# Substitutions in a minibinder against a Streptomyces DUF1048 protein

The starting design was a 92-residue helical minibinder that laid its first helix across the target, a DUF1048 domain-containing protein from Streptomyces (possibly one domain of it).

Target sequence: MGIQDIIEGKKQWRAHTARVKALPPDYRIVYKEMQKYLFKVGPIDLPDGPLLPGIVDFFETGAAAGKGVLELIGNDVAAFCDDLIKDAPTHADVYQASLNGGPGTAVK

Starting binder: DDDDDEYDYIWILLLKLVNNSLRVLIEVLKKYGAKAARAAIPEVVSSFKRDARKVARDVGGDNEELYKEAQELIDIATDFFKEFVSALLKNQ

Modelled complex:
Amino acid sequence: MGIQDIIEGKKQWRAHTARVKALPPDYRIVYKEMQKYLFKVGPIDLPDGPLLPGIVDFFETGAAAGKGVLELIGNDVAAFCDDLIKDAPTHADVYQASLNGGPGTAVK
Amino acid sequence: DDDDDEYDYIWILLLKLVNNSLRVLIEVLKKYGAKAARAAIPEVVSSFKRDARKVARDVGGDNEELYKEAQELIDIATDFFKEFVSALLKNQ
């Protein structure tokens, strides 16, 4: 991981966080709690995967519709996150498929 | 507020390092088998920690408080890496 990758990634991360900061206050608070939780338990592809941008897309849509954040996700942030990731490929599933090496090995 | 963004960015980069370190171990496993992969774990962990400290320094620069806080993230990421390795080799 070179310094130029760090600079470009920092720019992309700042763009992502700018979208979060533009959300209404209740959405921003919940997003930060979700991000903190997902950093601990989330899928292996969290840094490069669609999950965090997808949450922001979902929140932007809900806010534009005039909905409160708890109306969208319910009262239990961790439960919502658990449901969101329960069917995602786990690190074990992804690496097991890599180890099996053939096109006939499916990742669930 | 800007420090929080850099803290979160350090964590993102640490997760990328975990992924890269797992790829290294998977290559050892594929090429040399599970015994060799298990034997390589201490060196891969050591290399991960060295690279993680460099990332924290490169992102944080002269911010010593951020660097100090990042050491806890490095410990957590190291534990994640060890858990992923355990899951990987259990299925061998």

All structures and binding effects here were computed, so none should be taken as an experimental result.

The acidic start of binder helix 1 formed salt bridges with target Lys10, Lys21 and Lys32. Its middle packed against target Trp13, Phe39 and Pro47, and its far end reached target Tyr95 and Leu99. Helix 3 added contacts with target Lys40, His91 and Leu99.

## L29W

With L29W, the binder was predicted to bind about as well as before. Binder Leu29 had packed against target Leu99, whereas the bulkier tryptophan found no stable partner, suggesting that this contact contributed little.

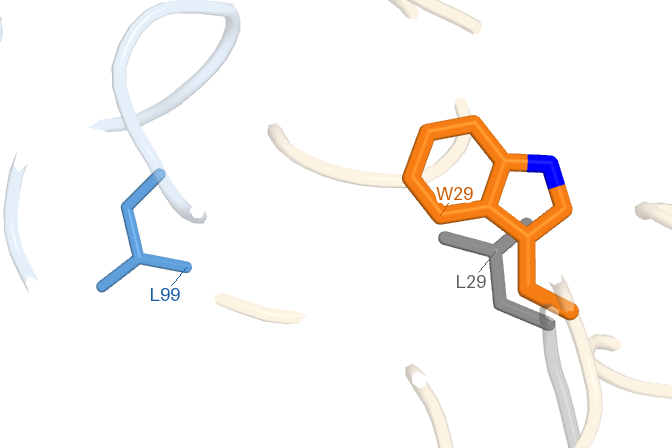
L29W beside target Leu99, with the old side chain gray, the new one orange and target residues blue. These views use one predicted model apiece and draw its polar contacts as dashes; the discussion ignores those that don't recur across predictions.

## L13M, N19L and K30R

This mutant was predicted to perform worse than the best design so far. Binder Leu13 had rested on target Met1 and Ile6, Asn19 on target Ile44, and Lys30 had hydrogen-bonded to the target's Ser98 backbone. The mutant could not be placed reliably, leaving the responsible substitution unclear.

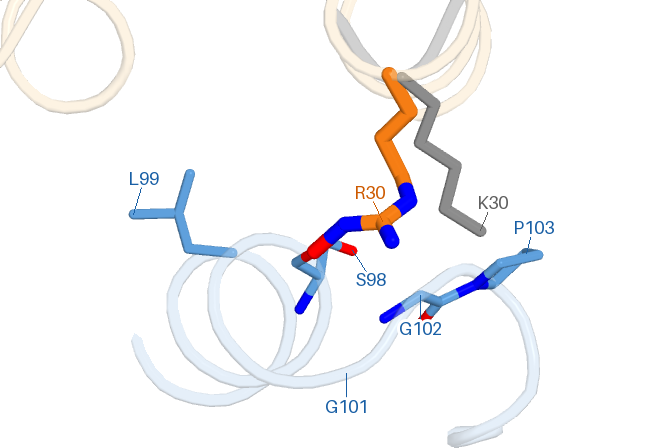
K30R with target Ser98, Leu99 and Gly101 to Pro103.

## L15I, K30S and N91S

Together, these had no predicted effect on binding. Binder Ile15 packed against target Phe39 and Pro47, where leucine had only grazed Leu46 and Pro47. The short Ser30 lost the bond to target Ser98, while Ser91 gained one to target Tyr95. Gains and losses may have cancelled.

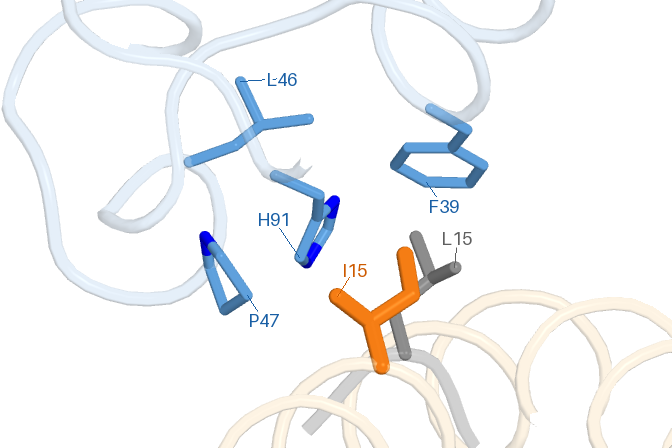
L15I with target Phe39, Leu46, Pro47 and His91.

## I26P

I26P left predicted binding about where it had been. Binder Ile26 had packed on target Tyr95, and proline held no lasting contact. Proline usually disrupts helices, so this tolerance is surprising, though a new salt bridge from binder Asp2 to target Lys21 may have compensated.

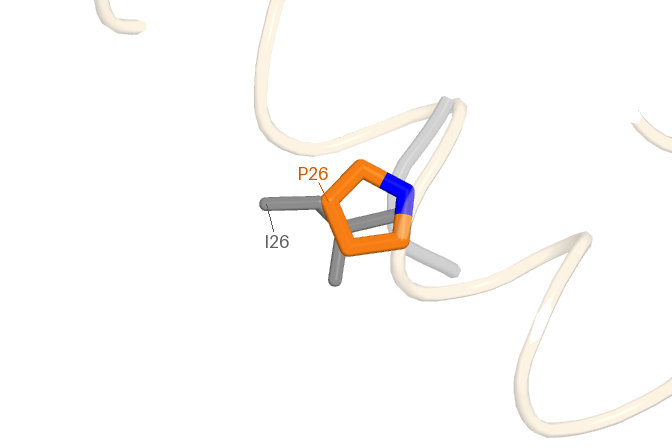
I26P, with the old binder overlaid on the new pose and no target residue near enough to draw.

## D1H

The D1H mutant was modelled on par with the best design so far. The binder's terminal aspartate had only brushed target Lys21 and histidine made no stable contact, so there was probably little to lose.

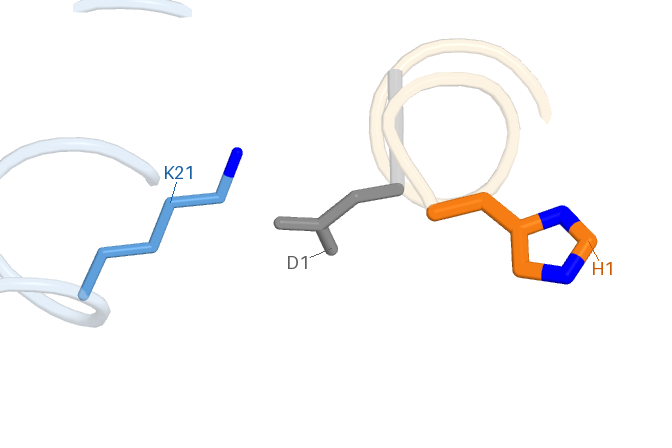
D1H near target Lys21.

## Y9H

Y9H was predicted to be unfavorable. Binder Tyr9 had packed against target Ile6, Gly9, Lys10 and Trp13, and hydrogen-bonded to the Ile6 and Lys10 backbone. With histidine, the binder had no dependable placement. The smaller, more polar ring probably suited this largely nonpolar surface poorly.

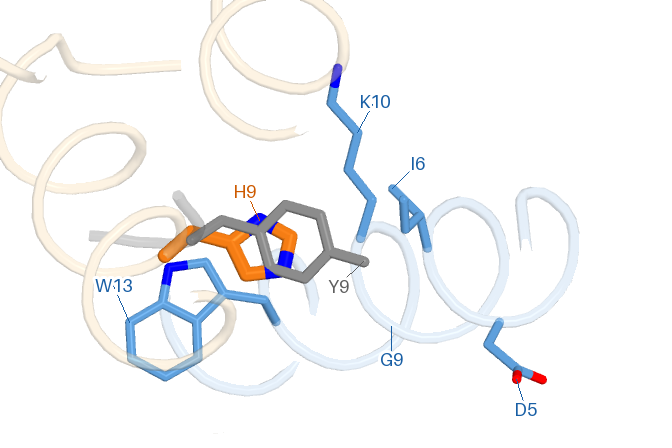
Y9H with target Ile6, Gly9, Lys10 and Trp13.

## D58I

With D58I, the binder came out binding better in the prediction. Asp58, on binder helix 2, had scarcely reached target Ile6, but isoleucine packed against it. A hydrocarbon side chain likely made a better neighbor for Ile6 than a carboxylate, which prefers water. The substitution was carried forward.

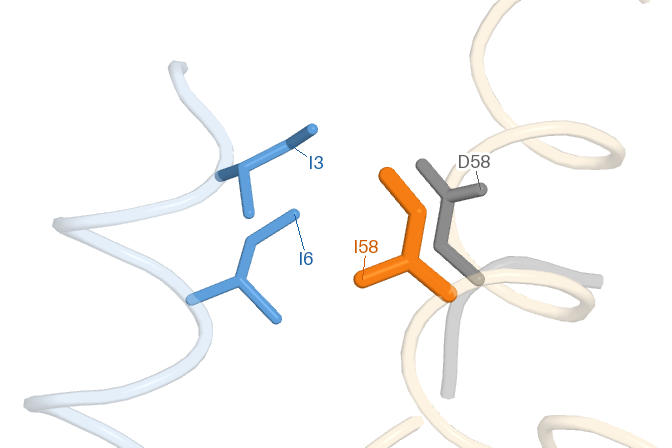
D58I with target Ile3 and Ile6.

## D8Q, K16H and N19Y

This mutant was predicted to perform far worse than the best design so far. Binder Asp8 and Lys16 had formed salt bridges with target Lys32 and Asp48, respectively, and Asn19 had hydrogen-bonded to the target's Ile44 backbone. No reliable pose emerged. Removing those charges while enlarging position 19 plausibly explains the drop, but the effects cannot be separated.

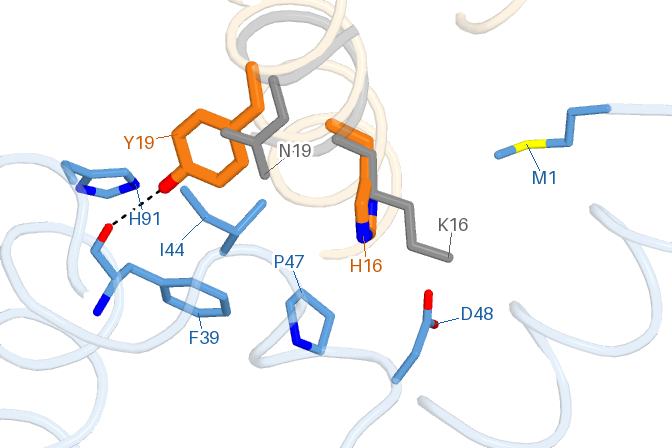
N19Y and K16H with target Met1, Phe39, Ile44, Pro47, Asp48 and His91.

## I12G, V55L and F80Y

This combination was unfavorable for predicted binding. Binder Ile12 had packed among target Trp13, Phe39 and Pro47, while glycine, lacking a side chain, only skimmed the latter two. Leu55 gained packing on target Ile6, but Tyr80 lost phenylalanine's contact with target Lys40, and binder Asp8 lost its bridge to target Lys32. Emptying the hydrophobic site at position 12 is a likely cause, though it was not tested alone.

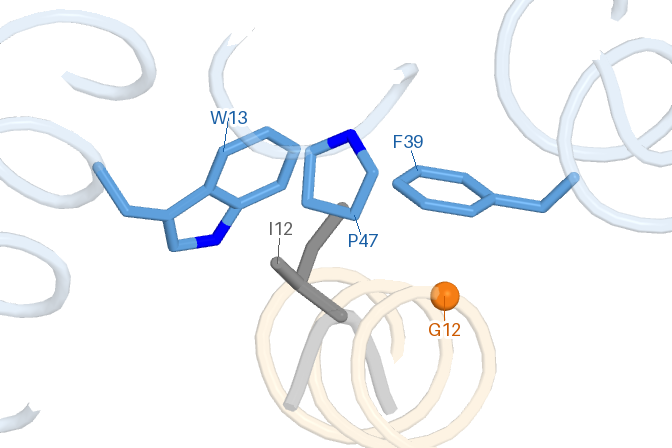
I12G with target Trp13, Phe39 and Pro47.

## Y9F, W11Q and I12L

With these substitutions, predicted binding improved. Binder Phe9 gave up tyrosine's hydrogen bonds but kept its packing on target Gly9, Lys10 and Trp13, suggesting that the ring mattered more than the hydroxyl. Gln11 touched target Phe39, as tryptophan had. Leu12 kept isoleucine's partners and also reached target Leu46, while binder Asn19 gained a hydrogen bond to target His91. No substitution can be credited individually, and all three were kept.

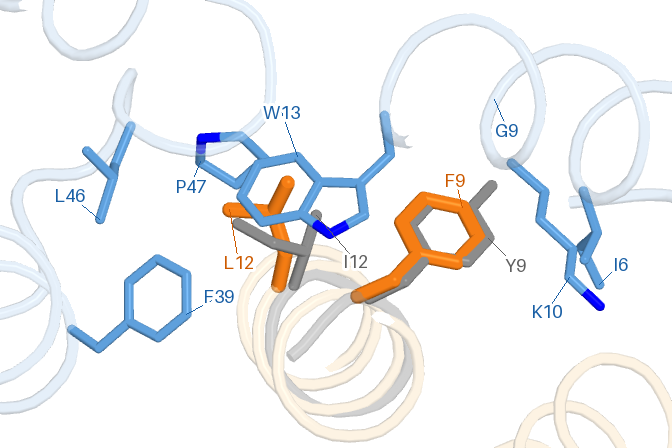
Y9F and I12L with target Ile6, Gly9, Lys10, Trp13, Phe39, Leu46 and Pro47.

## R23I

The R23I mutant was predicted to match the best design so far. Neither arginine nor isoleucine engaged the target steadily here, consistent with a position outside the core of the interface.

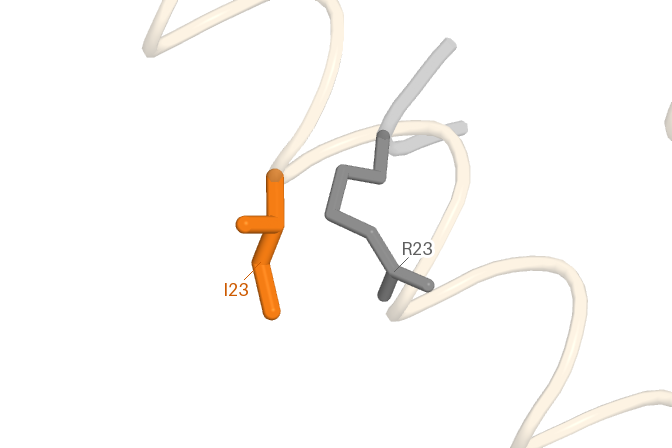
R23I, with no target residue close enough to show.

## F84K

F84K was predicted to be strongly favorable, and it was carried forward. Binder Lys84 packed on target His91 just as phenylalanine had, so the local contact does not explain the gain. Elsewhere, binder Leu15 reached target Gly42, and binder Arg23 and Ile26 reached target Val107. A flexible, polar side chain may have let the binder settle differently.

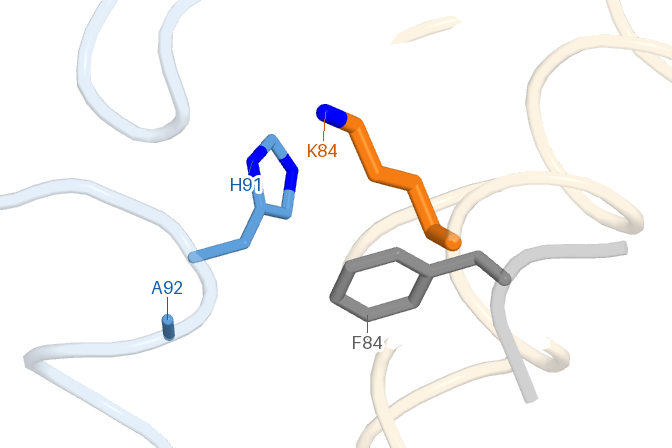
F84K with target His91 and Ala92.

## I26L

With I26L, the binder was expected to bind about as well as before. Leucine kept isoleucine's packing on target Tyr95 and Leu99 but lost Val107. As with proline earlier, the position seemed forgiving.

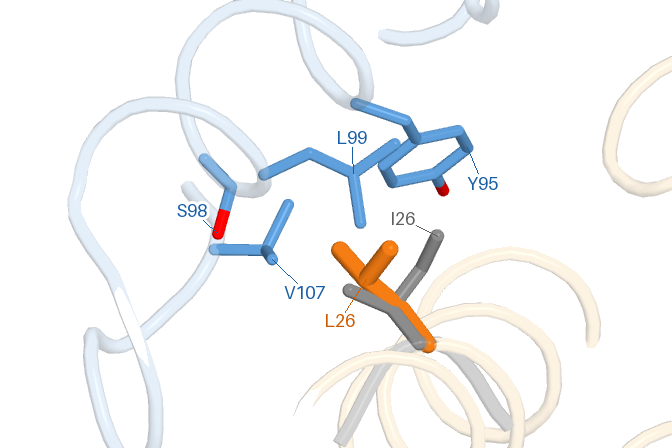
I26L with target Tyr95, Ser98, Leu99 and Val107.

## Q11L

The Q11L mutant performed on par with the best design so far in the prediction. Leucine packed on target Phe39 as glutamine had, so extra hydrophobicity apparently bought nothing here.

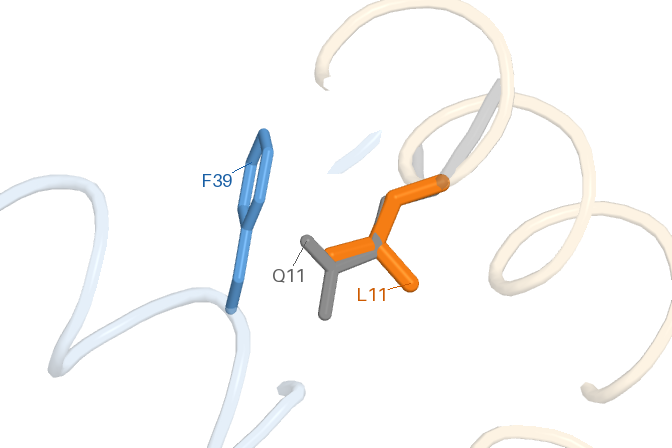
Q11L beside target Phe39.

## N19L

On its own, N19L was predicted to be unfavorable. Binder Asn19 had hydrogen-bonded to target His91 and the Ile44 backbone. Leucine packed against both residues, but its side chain cannot form hydrogen bonds, which probably left their polar groups unsatisfied. This may also have hurt the earlier mutant containing N19L.

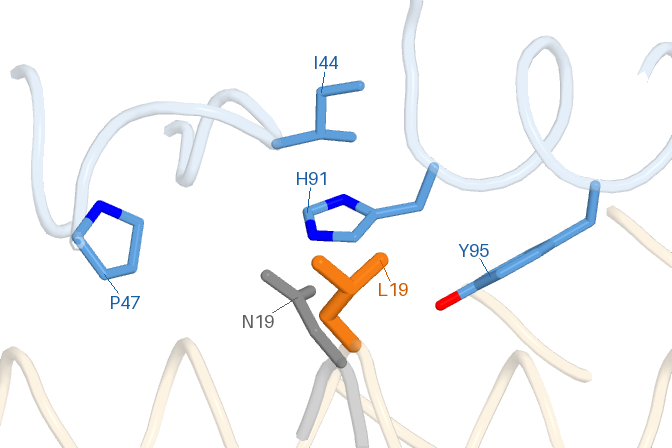
N19L with target Ile44, Pro47, His91 and Tyr95.

## Q11W, R23A and K84R

With these, predicted binding stayed about the same. Binder Trp11 kept the packing on target Phe39 and added a hydrogen bond to its backbone, while Ala23 lost target Val107. Arg84 traded packing on target His91 for a hydrogen bond to the Val41 backbone. Arginine thus seemed an acceptable stand-in for lysine, at least in this combination.

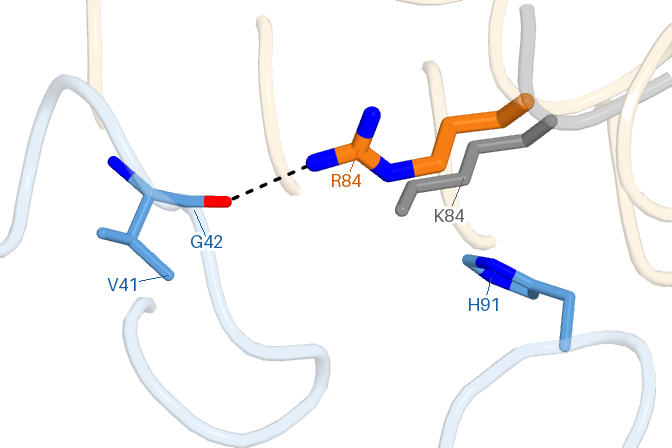
K84R with target Val41, Gly42 and His91.

## N19W

The N19W mutant was predicted to perform worse than the best design so far. Tryptophan packed on target Pro43, Ile44 and His91 and hydrogen-bonded to the Gly42 backbone, but lost asparagine's bonds to Ile44 and His91. Binder contacts with target Tyr95 and Val107 also slipped. A broader footprint apparently could not replace a small, well-placed amide.

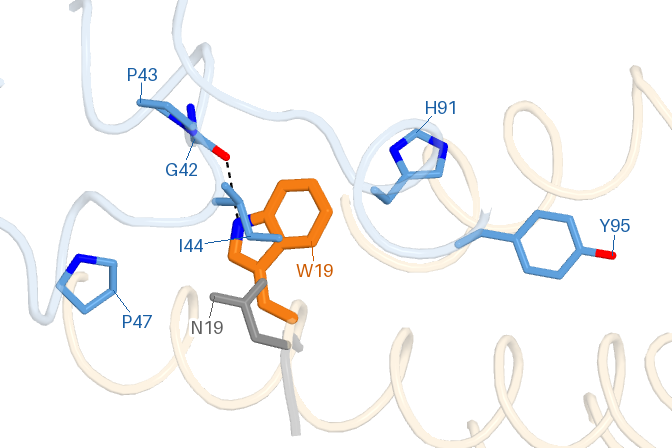
N19W with target Gly42, Pro43, Ile44, Pro47, His91 and Tyr95.

## D5Y, L15I and F80H

This set had no net predicted effect. Binder Tyr5 lost aspartate's salt bridge to target Lys21, but added packing on Lys10, Trp13 and Arg14 and a hydrogen bond to Arg14. Ile15 exchanged target Gly42 for Pro47, and His80 touched target Lys40 instead of Val41, Gly42 and His91. These trades may have balanced out.

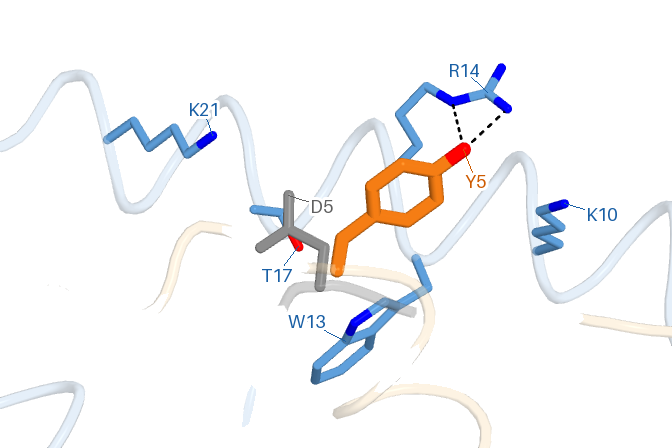
D5Y with target Lys10, Trp13, Arg14, Thr17 and Lys21.

## What this target wants from a binder

The best design overall carried Y9F, W11Q, I12L, D58I and F84K. It was predicted to bind far better than the starting design, with a confidently modelled interface.

Final binder: DDDDDEYDFIQLLLLKLVNNSLRVLIEVLKKYGAKAARAAIPEVVSSFKRDARKVARIVGGDNEELYKEAQELIDIATDFFKEKVSALLKNQ

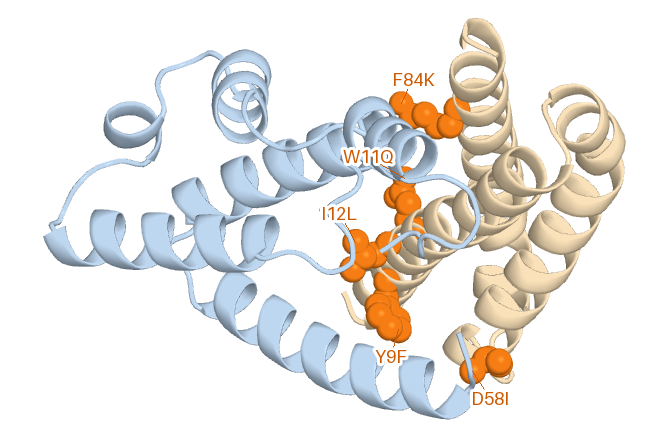
The final complex, with the target pale blue, the binder pale orange and side chains that differ from the start as orange spheres.

The predictions favored a hydrophobic core along binder helix 1: phenylalanine or tyrosine at position 9 against target Trp13, and leucine or isoleucine at 12 against Trp13, Phe39 and Pro47. Isoleucine at 58 extended this packing to target Ile3 and Ile6.

Around that core, they favored specific polar partners, most clearly Asn19 for target His91 and the Ile44 backbone. Binder Asp8 and Lys16, paired with target Lys32 and Asp48, looked worth keeping, although neither was changed alone. At binder position 84, lysine was strongly preferred to phenylalanine, and arginine appeared acceptable. Positions 1, 11, 23, 26 and 29 tolerated the replacements tried.

The predictions argued against histidine at binder position 9, larger or hydrophobic replacements for Asn19 and, less certainly, glycine at 12 or removing the charges at 8 and 16 together.